# Side-chain substitutions in a minibinder against Trad_2069

The target is Trad_2069, a bacterial protein of the UPF0145 family, though the sequence used may cover only one domain. Its binding site combines an exposed strand edge with a largely hydrophobic helical surface bordered by charged residues.

Target sequence: MLGQALKKRETILVTTTPHLEGLRIAAYHGVVSGEAIMGTNIFRDIFAGIRDIVGGRSGAYEKALRKAKAIALREMEEEARRLGANAVISVAIGYENISLRDGSGMLMVCASGTAVTIAY

The binder has 89 residues and meets the target mainly through its second helix.

Starting design: GKVIKRYRFRDKGRIATMYLWVDEDGNLRVRLENASPETRKKAEEAEKEIKELKDKVKHPEKMTDDELLRVFEMGIKMNQIFKNRVEEQ

Folding the sequences together gives this model.
Amino acid sequence: MLGQALKKRETILVTTTPHLEGLRIAAYHGVVSGEAIMGTNIFRDIFAGIRDIVGGRSGAYEKALRKAKAIALREMEEEARRLGANAVISVAIGYENISLRDGSGMLMVCASGTAVTIAY
Amino acid sequence: GKVIKRYRFRDKGRIATMYLWVDEDGNLRVRLENASPETRKKAEEAEKEIKELKDKVKHPEKMTDDELLRVFEMGIKMNQIFKNRVEEQ
């Protein structure tokens, strides 16, 4: 696993732990995050029929939620990369209901963590 | 067709504008001003997906789970653009 990450120079190591045993943190770059927003409020009128069947087709919705999680993680990783980090530690995933300016409610998937440079 | 909505958003350090309208054939169209190449590509992909799914969403009970997933994914892509939205007039 660790060797695979080292072979891909732009791969960001992502972990929920605050450390990796045997590896040294050479620099701390601060908090990074990414977000993906579930929902169709902008296209509500175009996809009105789809909204009616979401409750009955939970499999597709669950797959979309996993996709949103992946997007949030990728955004967090991109921010870390822009800061010059090669890892993000203490990663947490959160799910929050949000209100948009048009008054609709949507689900936001958040990923956050601390961007660091690990000395391999 | 008439512009339905106009959105201003921050795109790679610049303020871009997205216009949405319905053309003469009833298709939702997207036009971007001052947008990055990456954002233009995402919008073009979304426009293509909307066109391909237009007739199918009229009969959602006949859609496959994969087609429904495509609709949800497109919504996420568009919401990612608009999460950086600035105030509209």
């Amino acid at each position: 696993m660790l060797g695979q990450a080292l072979k891909k120079r732009e791969t960001i190591l992502v972990t929920t732990t605050p450390h990796l045993e045997g590896l040294r943190i050479a620099a701390y770059h601060g908090v990074v995050s990414g977000e993906a927003i579930m929902g169709t409020n902008i296209f509500r009128d175009i996809f009105a029929g789809i909204r009616d069947i979401v409750g009955g087709r939970s499999g597709a919705y669950e797959k979309a939620l996993r996709k949103a999680k992946a997007i949030a993680l990728r955004e967090m990783e991109e921010e870390a990369r822009r800061l010059g980090a090669n890892a993000v530690i203490s990663v947490a995933i959160g799910y929050e209901n949000i209100s948009l300016r048009d008054g609709s409610g949507m689900l936001m998937v958040c990923a956050s963590g601390t961007a660091v440079t690990i000395a391999y | 067709g008439k512009v339905i909505k106009r959105y201003r958003f921050r795109d790679k350090g610049r303020i871009a504008t997205m216009y949405l309208w319905v053309d003469e054939d009833g298709n939702l169209r997207v036009r971007l001003e001052n947008a990055s190449p990456e954002t233009r590509k995402k919008a073009e992909e979304a426009e293509k997906e909307i066109k391909e799914l237009k007739d199918k969403v009229k009969h959602p009970e006949k859609m496959t789970d994969d087609e429904l997933l495509r609709v949800f994914e497109m919504g996420i892509k568009m919401n990612q653009i608009f999460k950086n939205r600035v105030e509209e007039q």

All structures here are predictions, and every outcome rests on a computed interface score rather than a measurement. Each candidate is made from the best design so far, the incumbent, and compared with it.

## F72L and N79L

Binder F72 lies against target I50, A60, Y61 and A64, while binder N79 hydrogen-bonds to the backbone of target I37 and G39. What happens when both become leucine?

The candidate is inferior by the score, and the starting design stays. No reliable pose is predicted. Leucine cannot make asparagine's side-chain hydrogen bonds, which may matter, but the two substitutions are not separated here.

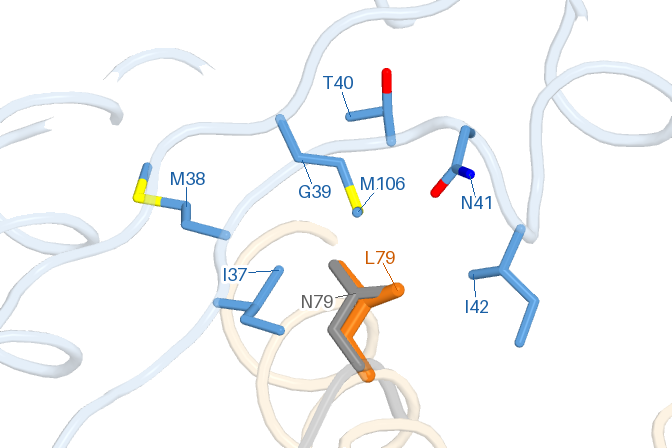
N79L is shown near target I37, G39 and M106, with the old side chain gray, the new one orange and target residues blue. Here and below, any dashes link polar atoms that lie close in one sampled model; the discussion ignores those that don't recur across predictions.

## V57M and I76V

Binder V57 touches target F47 and I50, and binder I76 rests on target M38 and A68. How does lengthening the first to methionine and shortening the second to valine fare?

By the score, this pair is inferior. The binder cannot be placed with confidence, so no contacts are available to explain the result.

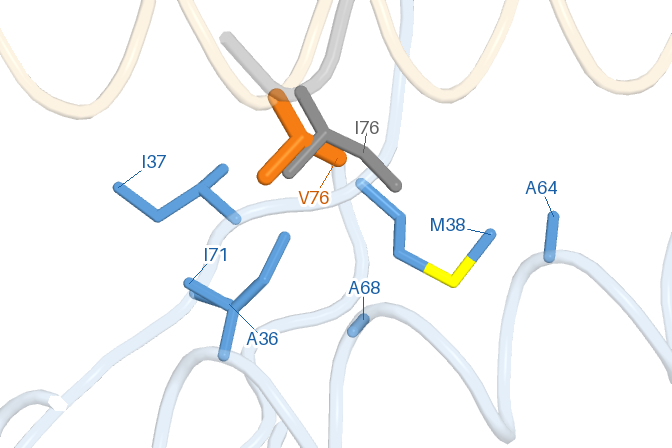
I76V is shown with target M38, A64 and A68.

## I76V and E87V

What if I76V, at the contact with target M38 and A68, comes instead with E87V, at a binder loop position with no steady target contact?

Again the result is inferior, and the pose is uncertain. The shared I76V suggests that losing a methyl group loosens the packing, although it is never tested alone.

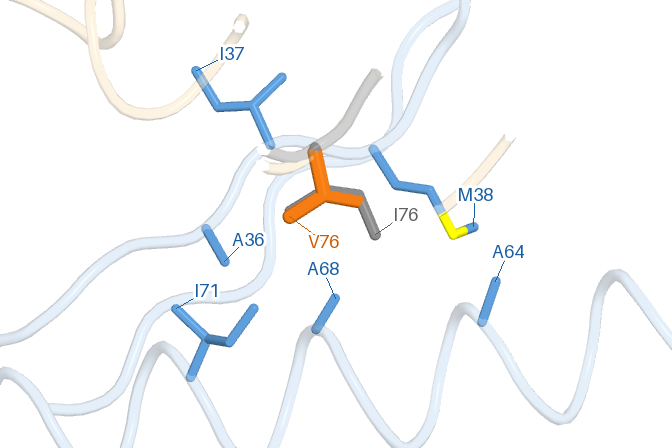
I76V appears among target I37, M38, A68 and I71.

## Q80Y and R85D

Binder Q80 hydrogen-bonds to target E75 and to the backbone of target E35 and I37, whereas binder R85 has no steady partner on the target. What do tyrosine and aspartate do in their places?

This candidate is far inferior by the score and has no dependable pose. A rigid tyrosine ring probably cannot reproduce the amide's bonding pattern, though the charge reversal at 85 may also contribute.

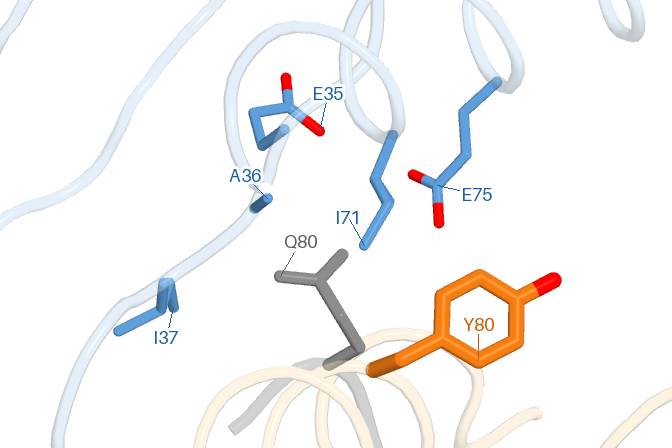
Q80Y is shown beside target E35, I37 and E75.

## Q80H

Can histidine, as the only substitution, stand in for binder Q80 against target E35, I37 and E75?

The score rates it inferior, so the starting design remains the incumbent. Its placement is unresolved. Histidine can donate and accept hydrogen bonds, so the likely issue is the reach and geometry of those groups.

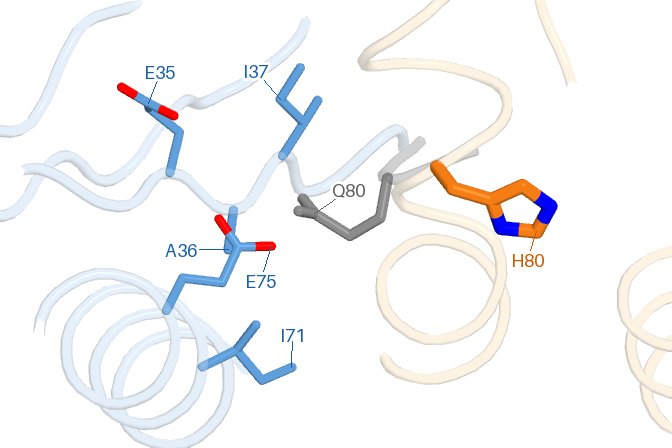
Q80H is shown with target E35, A36, I37 and E75.

## F72H

Binder F72 sits in the second helix among target I50, A60, Y61 and A64. How does histidine's smaller, more polar ring suit that spot?

It is superior by the score, and F72H is carried forward. H72 keeps target Y61 and A64. Binder M74 gains target F43, while binder L28, P60 and V71 lose target F43, G49 and F47, respectively. A compact ring may let the helix settle differently, but the contacts alone do not explain the gain.

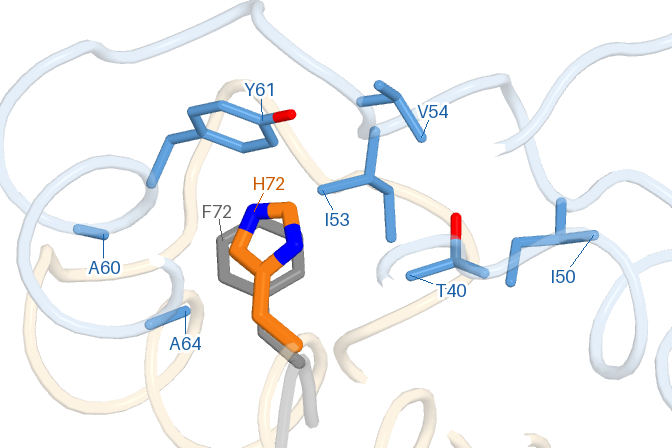
F72H is shown among target I50, A60, Y61 and A64.

## Q80N

In the new incumbent, binder Q80 still links target E35, I37 and E75. What follows when asparagine offers the same amide on a side chain one carbon shorter?

The candidate ranks as inferior. N80 bonds only to the backbone of target I37, and neighbouring binder N79 loses its own bond to that residue. Glutamine's length appears necessary to span these partners.

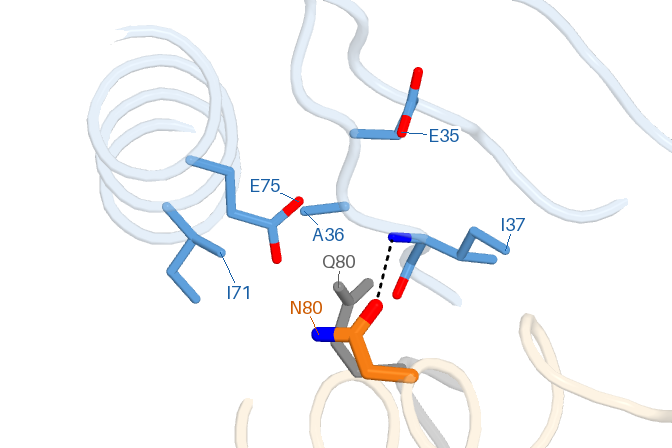
Q80N is drawn next to target E35, I37 and E75.

## G75V

Binder G75, in the second helix, only grazes target I37, G39 and F43. What does adding a valine side chain do?

The score is far inferior, and no trustworthy pose emerges. Glycine probably lets the helix approach the target closely, leaving no room for a branched side chain. Sparse contacts need not mean empty space.

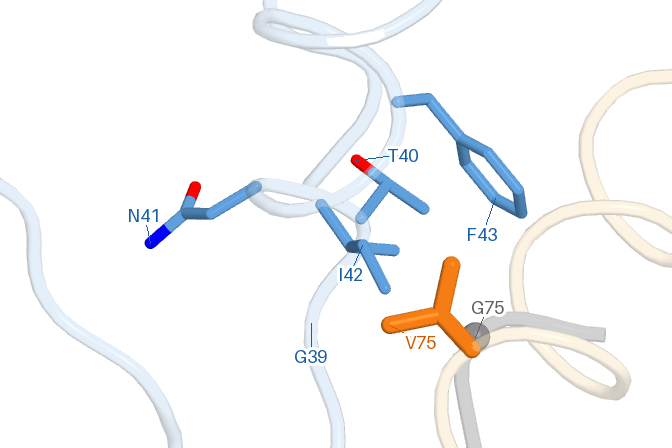
G75V is overlaid on the earlier design's pose, near target G39, T40 and F43.

## I76R

Binder I76 now nestles against target M38, A64 and A68. How does arginine compare?

It proves far inferior by the score, with no convincing placement on the target. A long, charged side chain is probably costly to bury among these nonpolar residues.

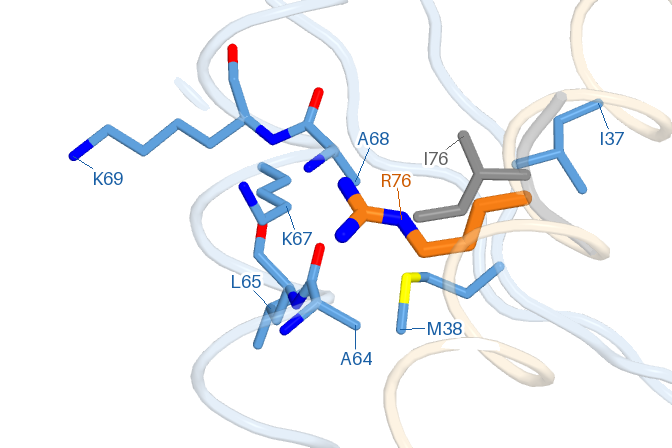
I76R is laid onto the earlier design's pose, beside target M38, A64 and A68.

## V22K and F82L

Binder V22, on the second strand, brushes target I46, and binder F82 leans on target I42. What comes of lysine at 22 with leucine at 82?

The pair is superior by the score, and both join the incumbent. K22 lies against target I46 and hydrogen-bonds to its backbone, while L82 only skims target I42. Lysine's hydrocarbon stem and polar tip plausibly help, but neither substitution can be credited alone.

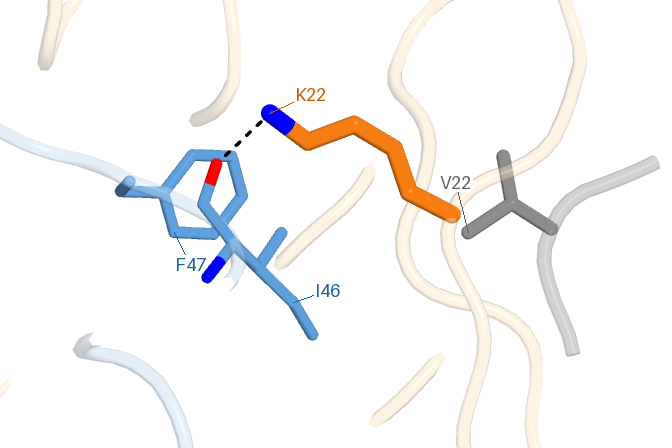
V22K is shown with target I46 and F47.

## M74I

Binder M74 contacts target F43. Does it matter if branched isoleucine replaces the flexible methionine?

The score is essentially unchanged, and the incumbent keeps M74. I74 hardly reaches target F43, and binder K22 loses its bond to the backbone of target I46. Neither contact seems decisive.

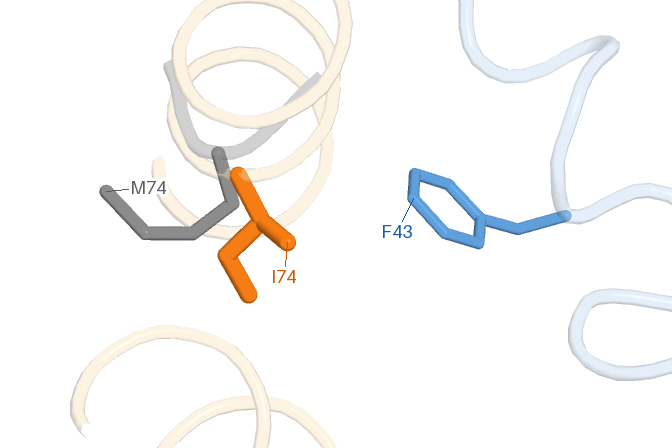
M74I is shown beside target F43.

## K51N and V57L

In the binder's first helix, K51 has no steady target contact, while V57 touches target F47, I50 and I53. How do asparagine and leucine perform there?

Together they are superior by the score, and both are kept. N51 grazes target F47, and L57 packs against F47 alone. Binder L20, P60 and K83 gain contacts with target I42, G49 and I37, respectively, while binder M63, D65 and L68 all let go of target R57. The spread of changes suggests a shift in seating that cannot be assigned to either substitution.

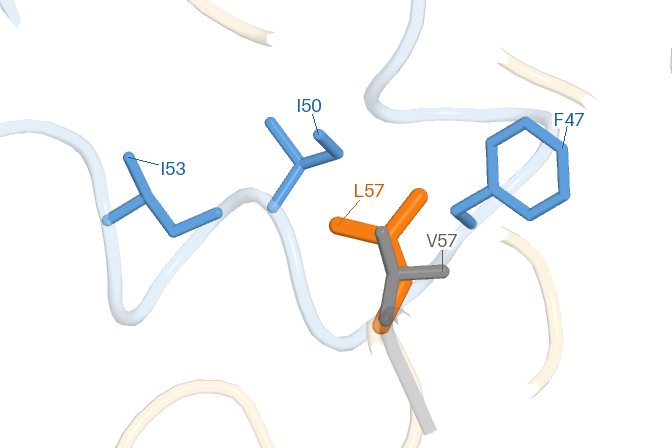
V57L is shown with target F47, I50 and I53.

## I50F and L69V

Binder I50 meets target F43 and F47, and binder L69 lies along target K63, A64 and K67. What if the first grows to phenylalanine while the second shrinks to valine?

This candidate is inferior to the incumbent. F50 adds a contact with target I50, but V69 trades target A64 and K67 for A60, which binder H72 no longer touches. Valine's shorter reach and lower helix preference may be responsible, as may the bulk of F50.

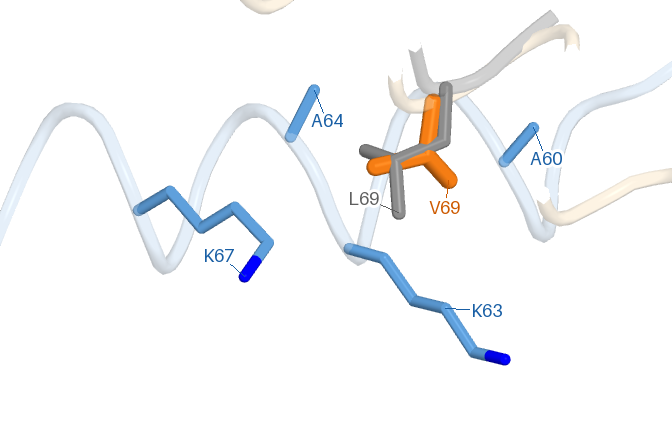
L69V is shown near target A60, K63, A64 and K67.

## I50V and N79F

Binder I50 rests on target F43 and F47, and binder N79 bonds to the backbone of target I37 and G39. What is the effect of valine at 50 with phenylalanine at 79?

By the score, the result is far inferior. V50 keeps both aromatic partners. F79 presses against target I37, G39, I42 and M106 but forms no hydrogen bonds. Covering backbone polar groups without satisfying them is the likelier cost, although N79F is not isolated.

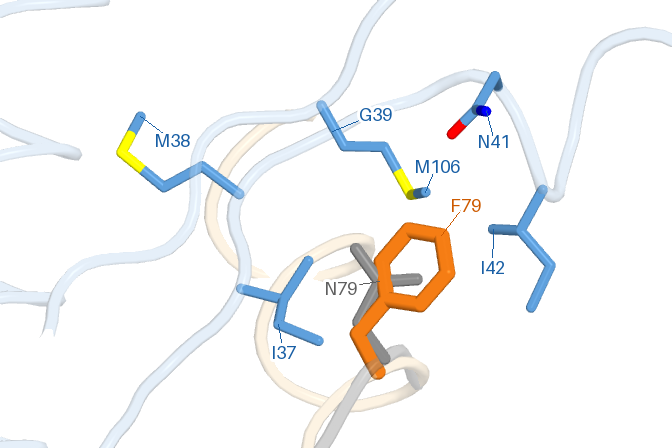
N79F is shown among target I37, G39, I42 and M106.

## K22F and Q80K

Binder K22 engages target I46, and binder Q80 bonds to target E35, I37 and E75. How does the design respond to phenylalanine at 22 and lysine at 80?

It comes out far inferior by the score. F22 moves to target F47, and K80 forms a salt bridge with target E75 but makes no backbone bonds. Charge pairing apparently cannot replace those bonds, which fits the other substitutions at 80, though K22F may share the blame.

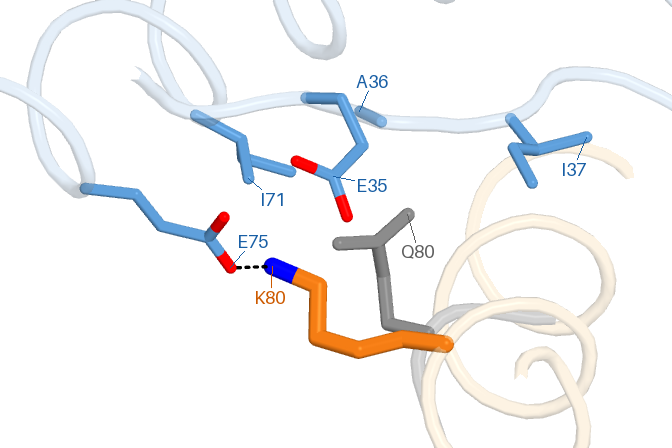
Q80K is shown next to target E35, I37 and E75.

## K5R

Binder K5, on the first strand, forms a salt bridge with target D45. Does arginine behave differently?

The two are about level by the score, so K5 stays. R5 preserves the salt bridge, and binder K83 adds packing against target E35. Either positive side chain seems to serve.

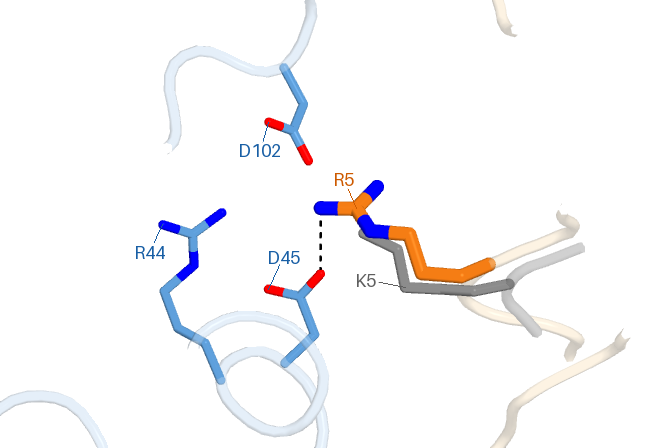
K5R is shown with target R44, D45 and D102.

## P37D and N79L

Binder P37 has no steady target contact, while binder N79 bonds to the backbone of target I37 and G39. What results from aspartate at 37 and leucine at 79?

The candidate is inferior by the score and is set aside. D37 likewise finds no steady partner. L79 touches target I37, M38, G39, I42 and M106, but the backbone bonds disappear, as does the salt bridge from binder K83 to target E35. As with phenylalanine, wider packing seems a poor trade for the amide, although P37D could also contribute.

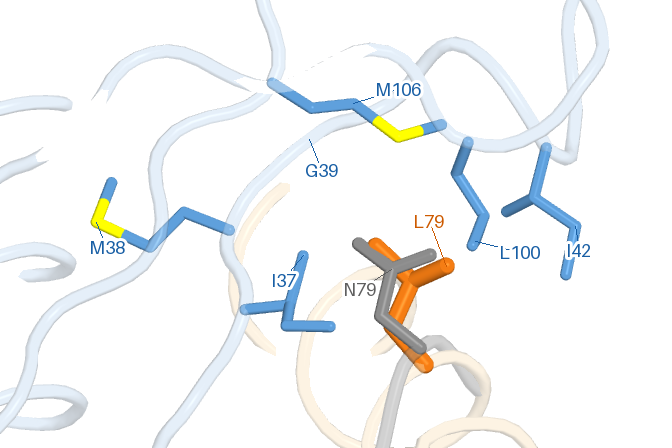
N79L is shown among target I37, M38, G39, I42 and M106.

## The best design: V22K, K51N, V57L, F72H and F82L

The incumbent carrying these substitutions ranks highest. It is far superior to the start by the score, and its interface is predicted with confidence.

Final design: GKVIKRYRFRDKGRIATMYLWKDEDGNLRVRLENASPETRKKAEEAEKEINELKDKLKHPEKMTDDELLRVHEMGIKMNQILKNRVEEQ

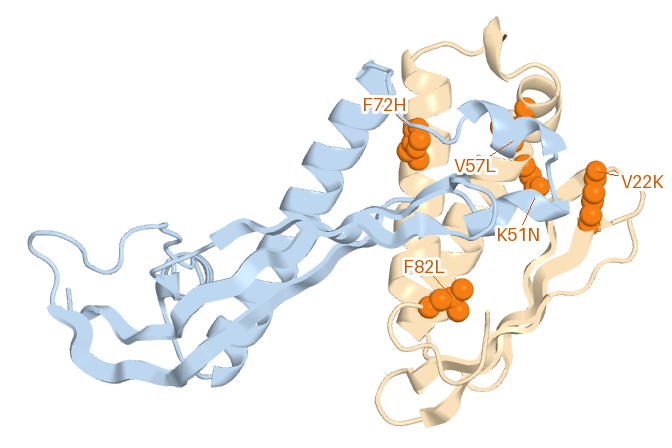
The final complex shows the target in pale blue and the binder in pale orange, with side chains that differ from the start as orange spheres.

## What this target wants from a binder

The predictions favor a helix that presents amides to the target backbone from E35 to G39. Binder N79 and Q80 fill this role, and every candidate replacing either is inferior, with single substitutions making the case clearest at 80. Nearby, binder K83 pairs with target E35 and E75.

Along the same binder helix, the favored residues are glycine at 75, isoleucine at 76 against target M38 and A64, and histidine over phenylalanine at 72. Binder L69 and E73 meet target K67 through packing and a salt bridge.

The target's hydrophobic patch of I42, F43, I46 and F47 is covered by binder Y7, L20, L28, I50, L57, M74 and M78, along with the stem of K22. The score favors K22 with L82, and N51 with L57, though the evidence covers them only as pairs. It tolerates isoleucine at binder position 74 and either lysine or arginine at 5.

For predicted binding, the things to avoid are added bulk at binder position 75, a buried charge or probably a shorter side chain at 76, and exchanging the backbone hydrogen bonds at 79 and 80 for hydrophobic contact or a salt bridge.